The target is the MULE transposase domain-containing protein from Macrosiphini.

Target sequence: MYPWSTAEKIMRYARKISLPELPNSLEALALLFDNGELNRFACAQTTFYRGCVQDDQGHYNIIFGCPELIQSVVEAEVDELHVDGTFKVVPTGINAKQLLVLHCMIQNYSIPVCYVLMQSKRRPSYECVIRYIRQNMLQNLNITRIITDYESALKDTLLSHFPQARAVGCWFHHNQASLKYIYL

Starting minibinder: MKADEIAERNKEIARLANIQKFLKLIILLILSGKNFYAEMDGDYGYVRVEDDDEVKEYYVDLNQ

Folding the sequences together gives this model.
């Protein structure tokens, strides 16, 4: 249970903060981060927001991932990557189609190291996103195994950017995914 | 590396992952347009969300 002094601080903080006008696009959200307009929130007070990348079709993607966590999985010598996308948490009122999550696998735990809000689920967006992540976030991992959905655009892009990796079958992924995520 | 050293490393990685999950939740709350309050200390995350006639509270143990 929360200590009373902590709960009181939480209540006073909420009363002092009002939300800005909601962005209606990923580009607008990125500008709020870039201009420091979200600095009153913990998500902007750390190096969690990494940037906004535009694909060659003009679609935007916002990439998040804390360097401290990534460094920790590098030091653990993680070699297995699991990538999936989800739609059920995608905010309404913004032009995002999915939240892409990259997990590093440690023993039986799935560690989400990177989140991407994506405007498009097509190859050009996957290419610019995976290129950015490989070059700026996961460059120090030696990934040899990739688990992903059977979606060919994502799978092909991942394998092209992690050339030492093999795609692994996903019947265990489908049947075991809830167990792996529970043990996080 | 010894088993107890691996366990301690994995515990710290899990803590950092829980912190990152909490930061993601803040992003989603900002985008929801709802009034909310969020706080994080070394051990716990707390969120209170105001939605019309209802208040929802979420407690997160960052060490789990």
């Amino acid at each position: 249970m929360y200590p009373w002094s902590t709960a009181e601080k939480i209540m006073r903080y909420a009363r002092k903060i009002s939300l800005p006008e909601l962005p209606n696009s990923l580009e607008a959200l990125a500008l709020l981060f870039d201009n420091g307009e979200l600095n009153r929130f913990a998500c902007a007070q750390t190096t969690f927001y990494r940037g906004c990348v535009q694909d060659d079709q003009g679609h935007y993607n916002i990439i998040f991932g804390c360097p401290e966590l990534i460094q920790s999985v590098v030091e653990a010598e993680v070699d297995e990557l699991h990538v999936d996308g989800t739609f059920k948490v995608v905010p309404t009122g913004i032009n995002a189609k999915q939240l892409l999550v990259l997990h590093c696998m440690i023993q039986n735990y799935s560690i989400p190291v990177c989140y991407v809000l994506m405007q498009s689920k097509r190859r050009p967006s996957y290419e610019c996103v995976i290129r950015y992540i490989r070059q700026n976030m996961l460059q120090n991992l030696n990934i040899t195994r990739i688990i992903t959905d059977y979606e060919s655009a994502l799978k092909d892009t991942l394998l092209s950017h992690f050339p030492q990796a093999r795609a692994v079958g996903c019947w265990f992924h489908h049947n075991q995914a809830s167990l792996k995520y529970i043990y996080l | 590396m010894k088993a107890d050293e691996i366990a301690e490393r994995n515990k710290e990685i899990a803590r950092l992952a829980n912190i990152q999950k909490f930061l993601k939740l803040i992003i989603l709350l900002i985008l929801s347009g709802k009034n909310f309050y969020a706080e994080m200390d070394g051990d716990y995350g707390y969120v209170r969300v105001e939605d019309d006639d209802e208040v929802k509270e979420y407690y997160v143990d960052l060490n789990q």

Every structure and outcome here is a computed prediction, and none has been checked by experiment.

The first trial changes binder tyrosine 44 to asparagine and glutamine 64 to tryptophan, and the calculation strongly disfavors it. Neither position touches the target steadily, before or after. The pose shifts, and binder Ile26 and Ile27 lose target Cys43, but the contacts don't reveal why.

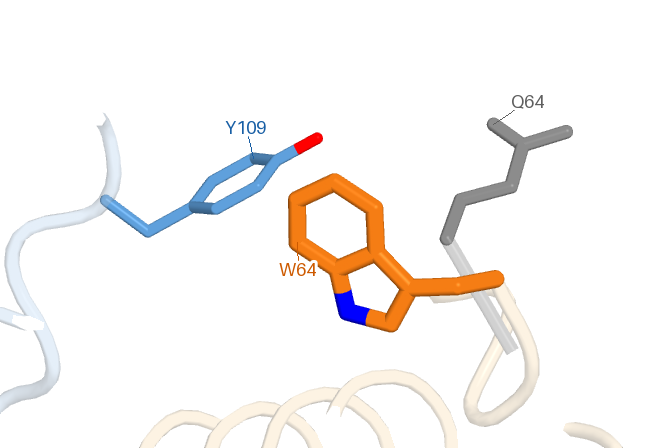
Glutamine 64 to tryptophan with target Tyr109, showing the old side chain in gray, the new in orange and the target in blue. These views use one predicted model apiece and draw its polar contacts as dashes; the discussion ignores those that don't recur across predictions.

Trial 2 takes leucine 16 to histidine, alanine 17 to lysine, glutamine 20 to glutamate and glycine 45 to arginine. Affinity is expected to fall sharply, and no reliable pose emerges. Binder Leu16 and Ala17 lie against target Leu69, while Gln20 hydrogen-bonds to the backbone of target Cys66, Pro112 and Val113. Glutamate cannot donate such bonds as an amide does, which may contribute.

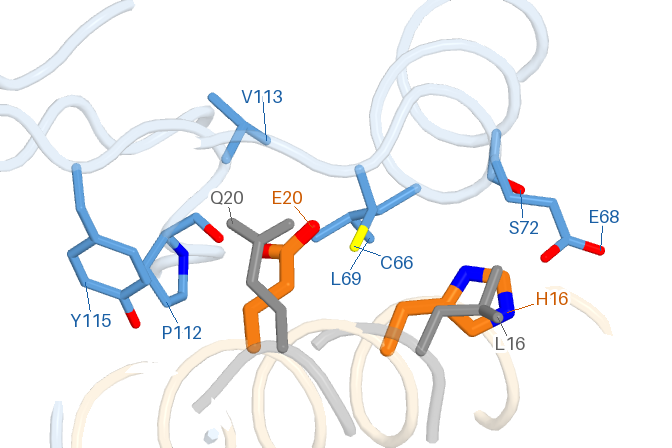
Glutamine 20 to glutamate and leucine 16 to histidine, overlaid on the earlier pose with target Cys66, Leu69, Pro112 and Val113.

Trial 3 combines leucine 23 to threonine, tyrosine 37 to histidine, glutamate 39 to aspartate and tyrosine 46 to phenylalanine, and is heavily disfavored. Binder Leu23, in the helix, covers target Ala42, Cys43 and Phe48. Threonine hydrogen-bonds to the Ala42 backbone but gives up Cys43 as the pose moves. Binder Phe46 reaches target Met11, evidently without compensating.

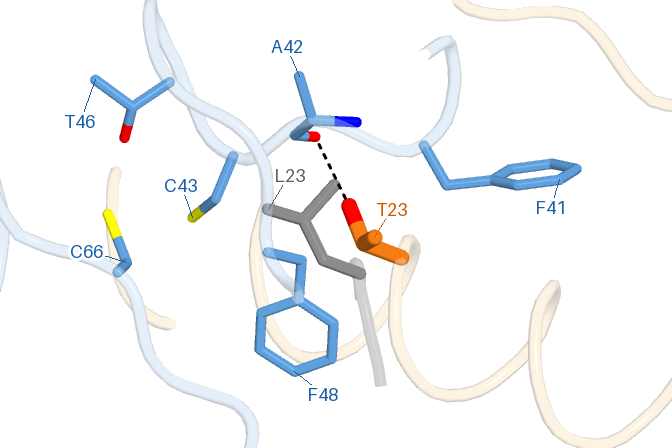
Leucine 23 to threonine beside target Phe41, Ala42, Cys43 and Phe48.

In trial 4, lysine 24 goes to proline, isoleucine 27 to phenylalanine, leucine 28 to valine and leucine 31 to isoleucine. The calculation comes out firmly against this and cannot place the binder with confidence. All four sit on the helix's contact face. Proline probably disrupts the helix, and phenylalanine may crowd target Phe33, Phe48 and Phe64.

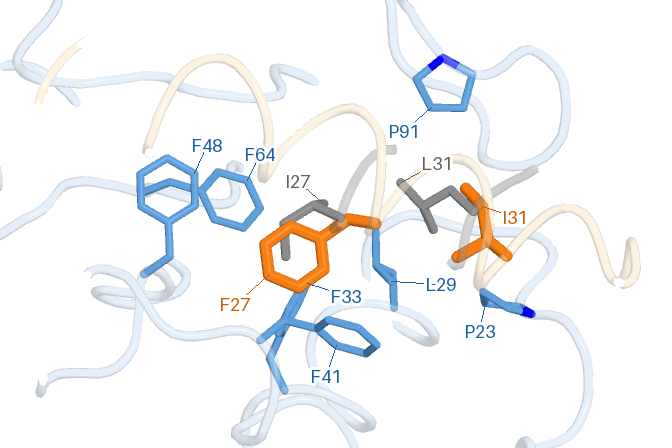
Leucine 31 to isoleucine and isoleucine 27 to phenylalanine with target Leu29, Phe33, Phe48 and Phe64.

Trial 5 changes arginine 9 to valine, tyrosines 37 and 46 to tryptophan and arginine 48 to tyrosine. A large loss of affinity is expected, with no dependable pose. Only binder Arg9 has a steady contact to lose, on target Ala76. The rest are strand positions, so the contacts explain little.

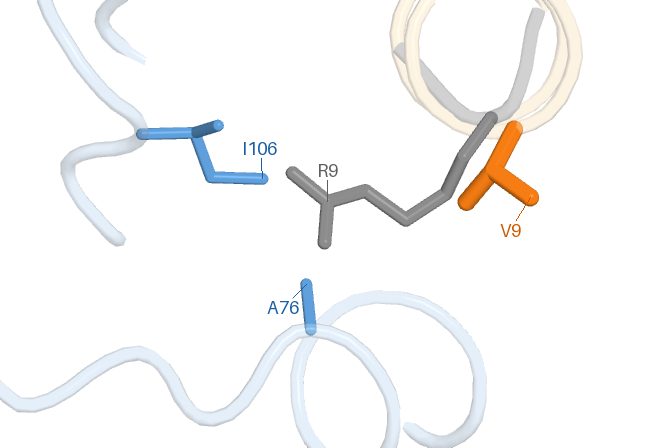
Arginine 9 to valine, overlaid on the earlier pose with target Ala76 and Ile106.

Trial 6 pairs lysine 24 to isoleucine with isoleucine 27 to valine, and the calculation favors it. Where binder Lys24 meets only target Tyr115, isoleucine also reaches Phe48, Phe64, Leu99 and Leu184. Binder Val27 keeps target Phe33, Cys43 and Phe64, ceding Phe48. Replacing a charge with hydrocarbon plausibly suits this greasy pocket, though neither substitution is tested alone. Both carry forward in the current lead.

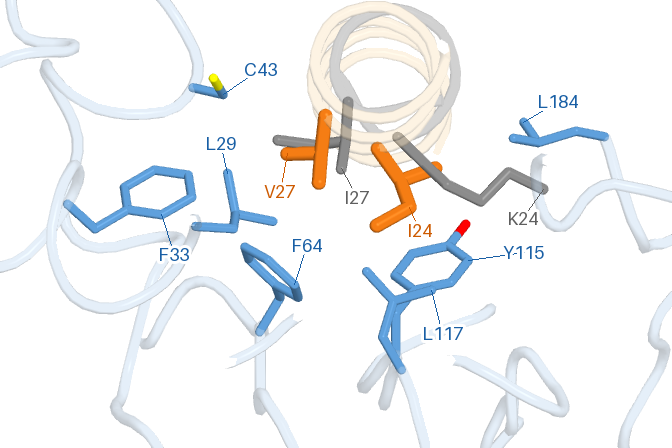
Isoleucine 27 to valine and lysine 24 to isoleucine among target Phe33, Cys43, Phe64 and Tyr115.

With isoleucine 6 to lysine and valine 60 to isoleucine, trial 7 leaves expected affinity essentially unchanged. Binder position 6 only grazes target Gln107 either way, and position 60 stays off the interface. The current lead stands.

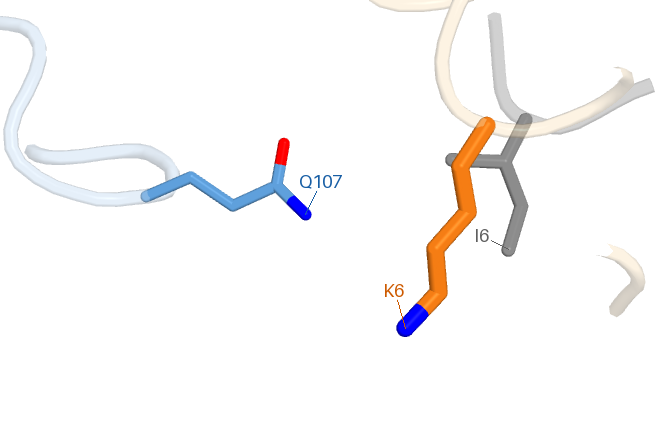
Isoleucine 6 to lysine near target Gln107.

Trial 8 brings leucine 23 to proline, leucines 25 and 31 to phenylalanine and asparagine 35 to valine, and is strongly disfavored. Binder Phe31 finds target Leu22, Pro23, Leu32 and Leu38 in a shifted pose, while leaving Ile94. Binder Pro23 retains only target Cys43, and a mid-helix proline is a likely liability.

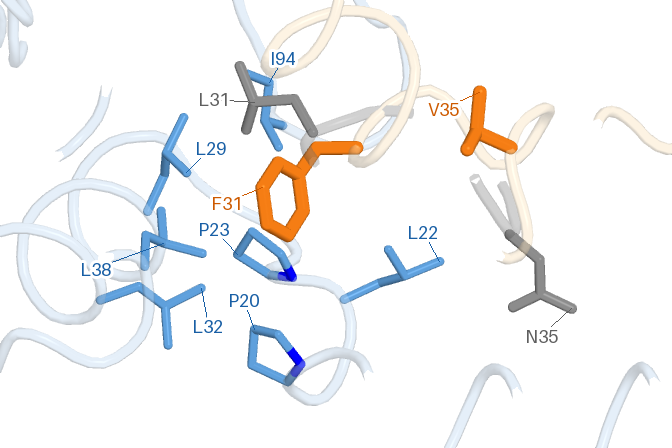
Leucine 31 to phenylalanine and asparagine 35 to valine with target Leu22, Pro23, Leu29 and Leu38.

Trial 9 makes leucine 23 to threonine, leucine 29 to methionine, leucine 31 to valine and arginine 48 to lysine, which is expected to reduce affinity. The pose moves, and binder Thr23 holds only target Phe48, suggesting that a short polar residue covers this patch poorly. Binder Val31 keeps target Leu29 and Ile94 and adds Pro91. The other two make no lasting contact.

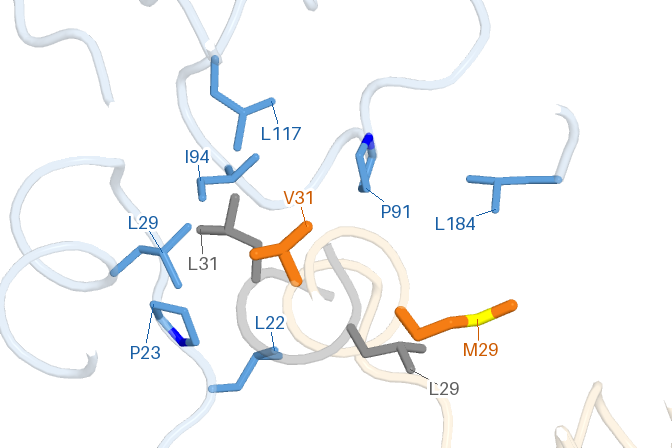
Leucine 31 to valine and leucine 29 to methionine with target Leu29, Pro91 and Ile94.

The calculation disfavors trial 10's isoleucine 24 to tyrosine, valine 27 to isoleucine, leucine 31 to alanine and asparagine 35 to arginine. Binder Tyr24 hydrogen-bonds to the backbone of target Val89 but abandons Phe48 and Phe64, perhaps being too long for that pocket. In the altered pose, binder Ile27 loses target Cys43, Ala31 loses target Leu29, and Arg35 brings a like charge near target Arg15.

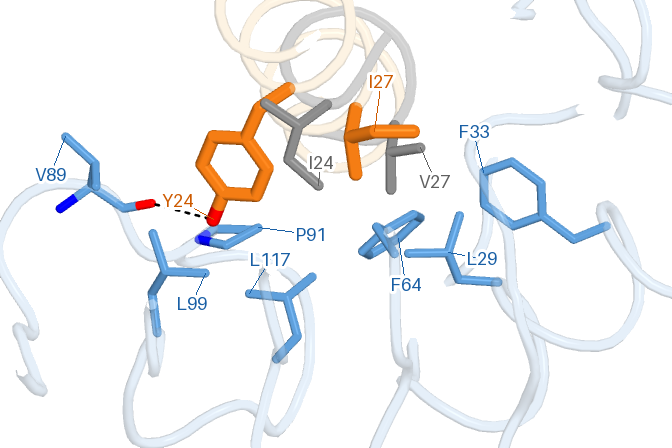
Isoleucine 24 to tyrosine and valine 27 to isoleucine with target Phe33, Phe64, Val89 and Leu99.

Trial 11 turns arginine 9 to serine, isoleucine 13 to glutamate, isoleucine 30 to phenylalanine and leucine 31 to asparagine. Expected affinity drops steeply, and the pose becomes uncertain. Binder Ile13 rests on target Ile106 and Ile111, and Leu31 on target Leu29 and Ile94. Burying charged or polar groups against such surfaces is probably costly.

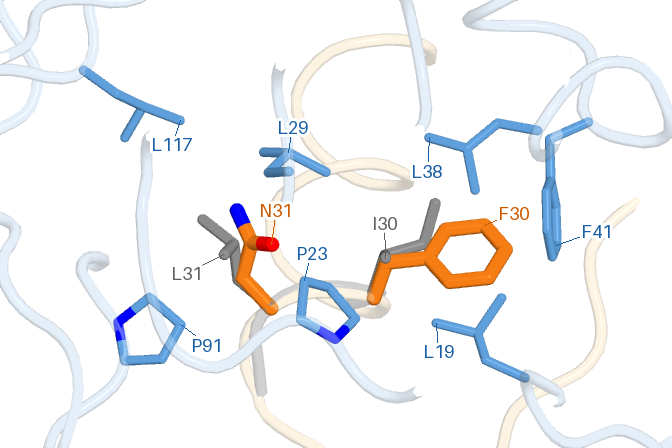
Isoleucine 30 to phenylalanine and leucine 31 to asparagine, overlaid on the earlier pose with target Pro23, Leu29 and Phe41.

Trial 12 introduces alanine 14 to lysine, asparagine 35 to lysine, aspartate 41 to methionine and valine 60 to isoleucine, and is expected to enhance affinity. Binder Lys14 newly lies against target Tyr109, and Lys35 against target Arg15, presumably using their long hydrocarbon stems. Positions 41 and 60 remain out of contact. The credit cannot be divided, and all four join the current lead.

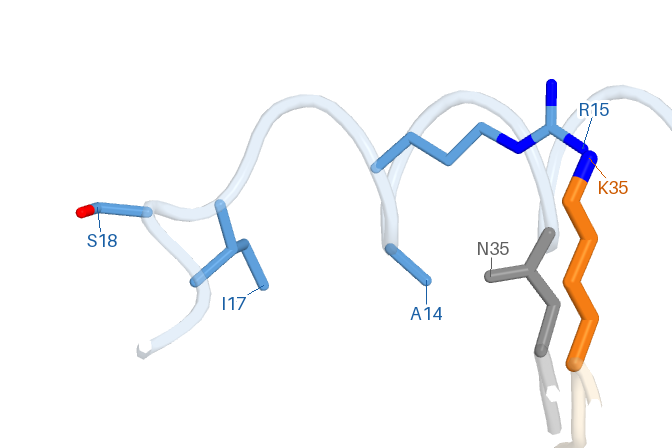
Asparagine 35 to lysine beside target Ala14, Arg15 and Ile17.

Arginine 9 to valine, leucine 16 to lysine, valine 27 to asparagine and leucine 31 to serine make up trial 13, which is severely disfavored. No trustworthy pose results. Polar groups replace binder side chains that cover target Leu69, Phe33, Phe64 and Leu29, likely stripping away much of the nonpolar grip.

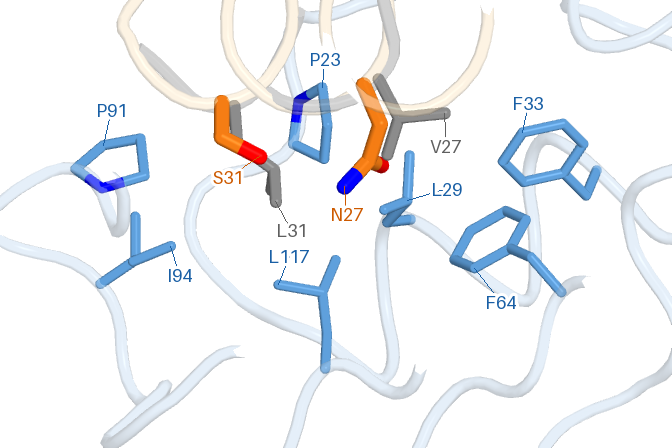
Valine 27 to asparagine and leucine 31 to serine, overlaid on the earlier pose with target Leu29, Phe33, Phe64 and Ile94.

Trial 14, alanine 17 to leucine with leucine 28 to phenylalanine, is expected to reduce affinity greatly. Binder Leu17 presses on target Leu69 and Ile111, which alanine only brushes, and Phe28 trades target Val89 for Pro91, Leu99 and Leu117. The added bulk may push the helix out of position, since binder Arg9 loses target Ala76 and Ile13 loses target Ile106.

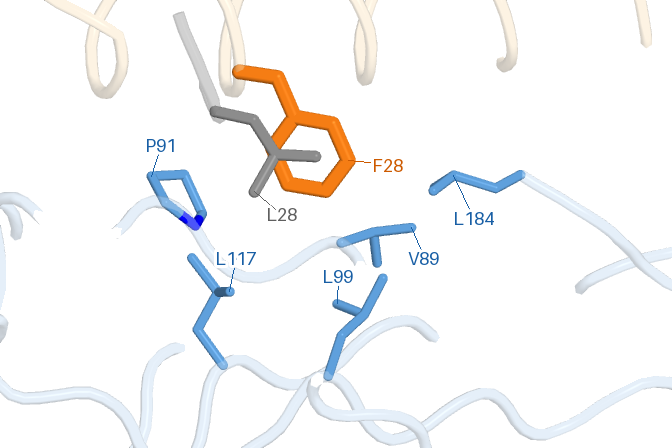
Leucine 28 to phenylalanine among target Val89, Pro91, Leu99 and Leu117.

For trial 15, lysine 14 goes to glutamate, alanine 17 to valine, valine 27 to isoleucine and arginine 48 to tyrosine. The calculation strongly disfavors the set. Binder Glu14 keeps target Tyr109, Tyr48 hydrogen-bonds to target Tyr2, and Val17 settles against target Leu69 and Ile111. However, binder Ile27 loses target Cys43, and Ile13 again loses target Ile106, hinting that position 17 has little room.

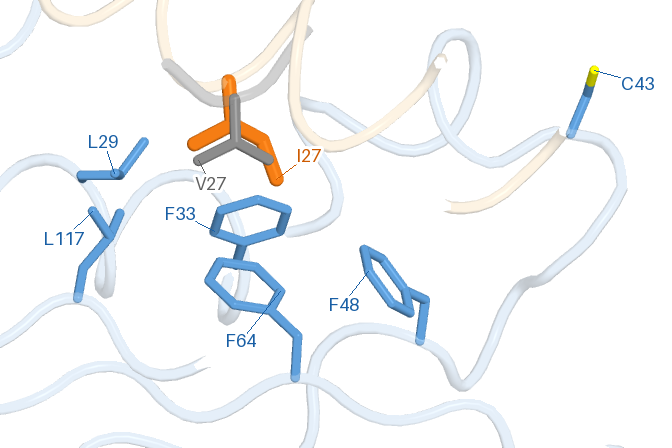
Valine 27 to isoleucine with target Phe33, Cys43, Phe48 and Phe64.

Trial 16 changes isoleucine 6 to methionine, arginine 9 to lysine, leucine 23 to phenylalanine and isoleucine 24 to valine, lowering expected affinity. Binder Val24 keeps only target Tyr115, apparently too short to reach Phe48, Phe64 and Leu99. Binder Phe23 exchanges target Cys43 for Phe41, and Lys9 slips off target Ala76.

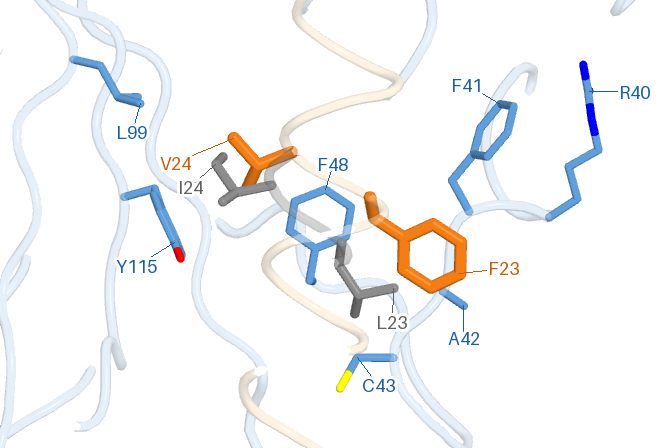
Leucine 23 to phenylalanine and isoleucine 24 to valine with target Phe41, Phe48, Leu99 and Tyr115.

Trial 17 combines isoleucine 13 to methionine, valine 27 to asparagine, phenylalanine 36 to leucine and arginine 48 to alanine, and is heavily disfavored. As the pose shifts, binder Met13 gains target Leu69 and Val73 but loses Ile111, and Leu36 leaves target Phe41. Binder Asn27 retains only target Phe64, consistent with an amide fitting badly among aromatic rings.

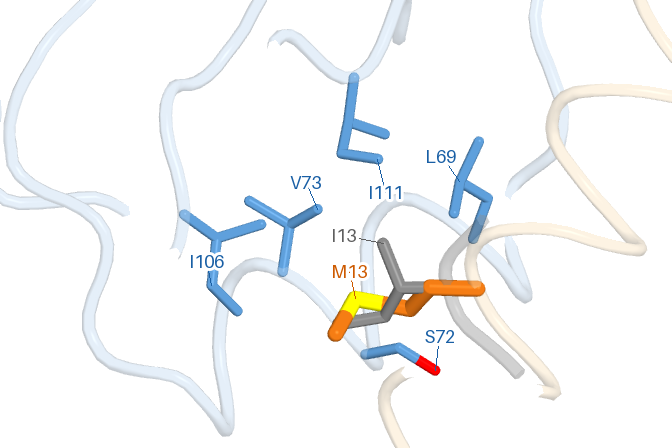
Isoleucine 13 to methionine among target Leu69, Val73, Ile106 and Ile111.

Trial 18 takes lysine 14 to leucine, glutamine 20 to asparagine, isoleucine 30 to leucine and phenylalanine 36 to valine. This is expected to reduce affinity. Binder Asn20 still bonds to the backbone of target Cys66 but loses the Pro112 bond, probably for lack of reach. The pose shifts, with binder Leu14 off target Tyr109, and both Leu30 and Val36 off target Phe41.

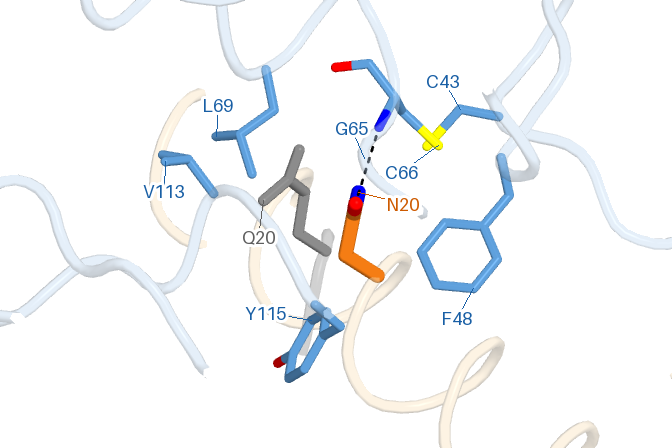
Glutamine 20 to asparagine with target Phe48, Cys66, Leu69 and Tyr115.

The best design overall comes from trial 12, with a confidently predicted interface that is favored over the start. It carries Lys14, Ile24, Val27, Lys35, Met41 and Ile60.

Final sequence: MKADEIAERNKEIKRLANIQKFLILIVLLILSGKKFYAEMMGDYGYVRVEDDDEVKEYYIDLNQ

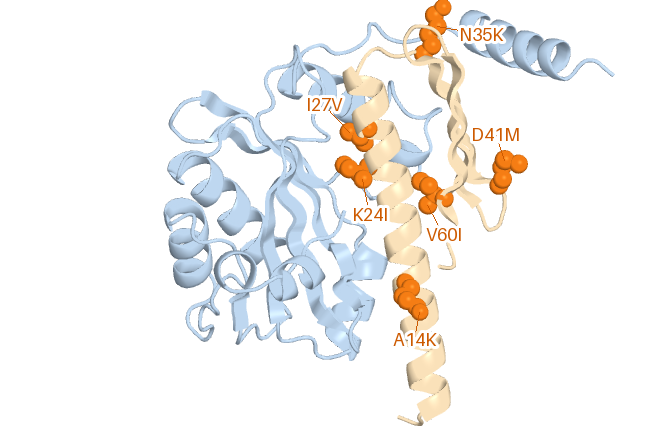
The final complex, with the target pale blue, the binder pale orange and side chains that differ from the start as orange spheres.

For this target, the predictions favor an unbroken helix with a closely fitted, mostly aliphatic face, although the substitutions come in groups and individual preferences are inferred. At its center, binder Leu23, Ile24 and Val27 cover the patch formed by target Phe33, Cys43, Phe48, Phe64 and Tyr115. Binder Gln20 supplies an amide long enough to bond to the backbones of target Cys66 and Pro112.

Toward one end, the predictions favor binder Ile13 on target Ile106 and Ile111, Leu16 on target Leu69, and a small residue at 17. Toward the other, they favor binder Leu28 on target Val89, Leu31 on target Leu29 and Ile94, and Ile30 and Phe36 on target Phe41. Lysines at 14 and 35 appear welcome at the rim.

The things to avoid are prolines in the helix, polar replacements on its nonpolar face, shorter side chains at 20, 24 or 36, and aromatic bulk at 23, 24, 27, 28, 30 or 31. Extra contacts are not favored when they displace the helix from those it already makes.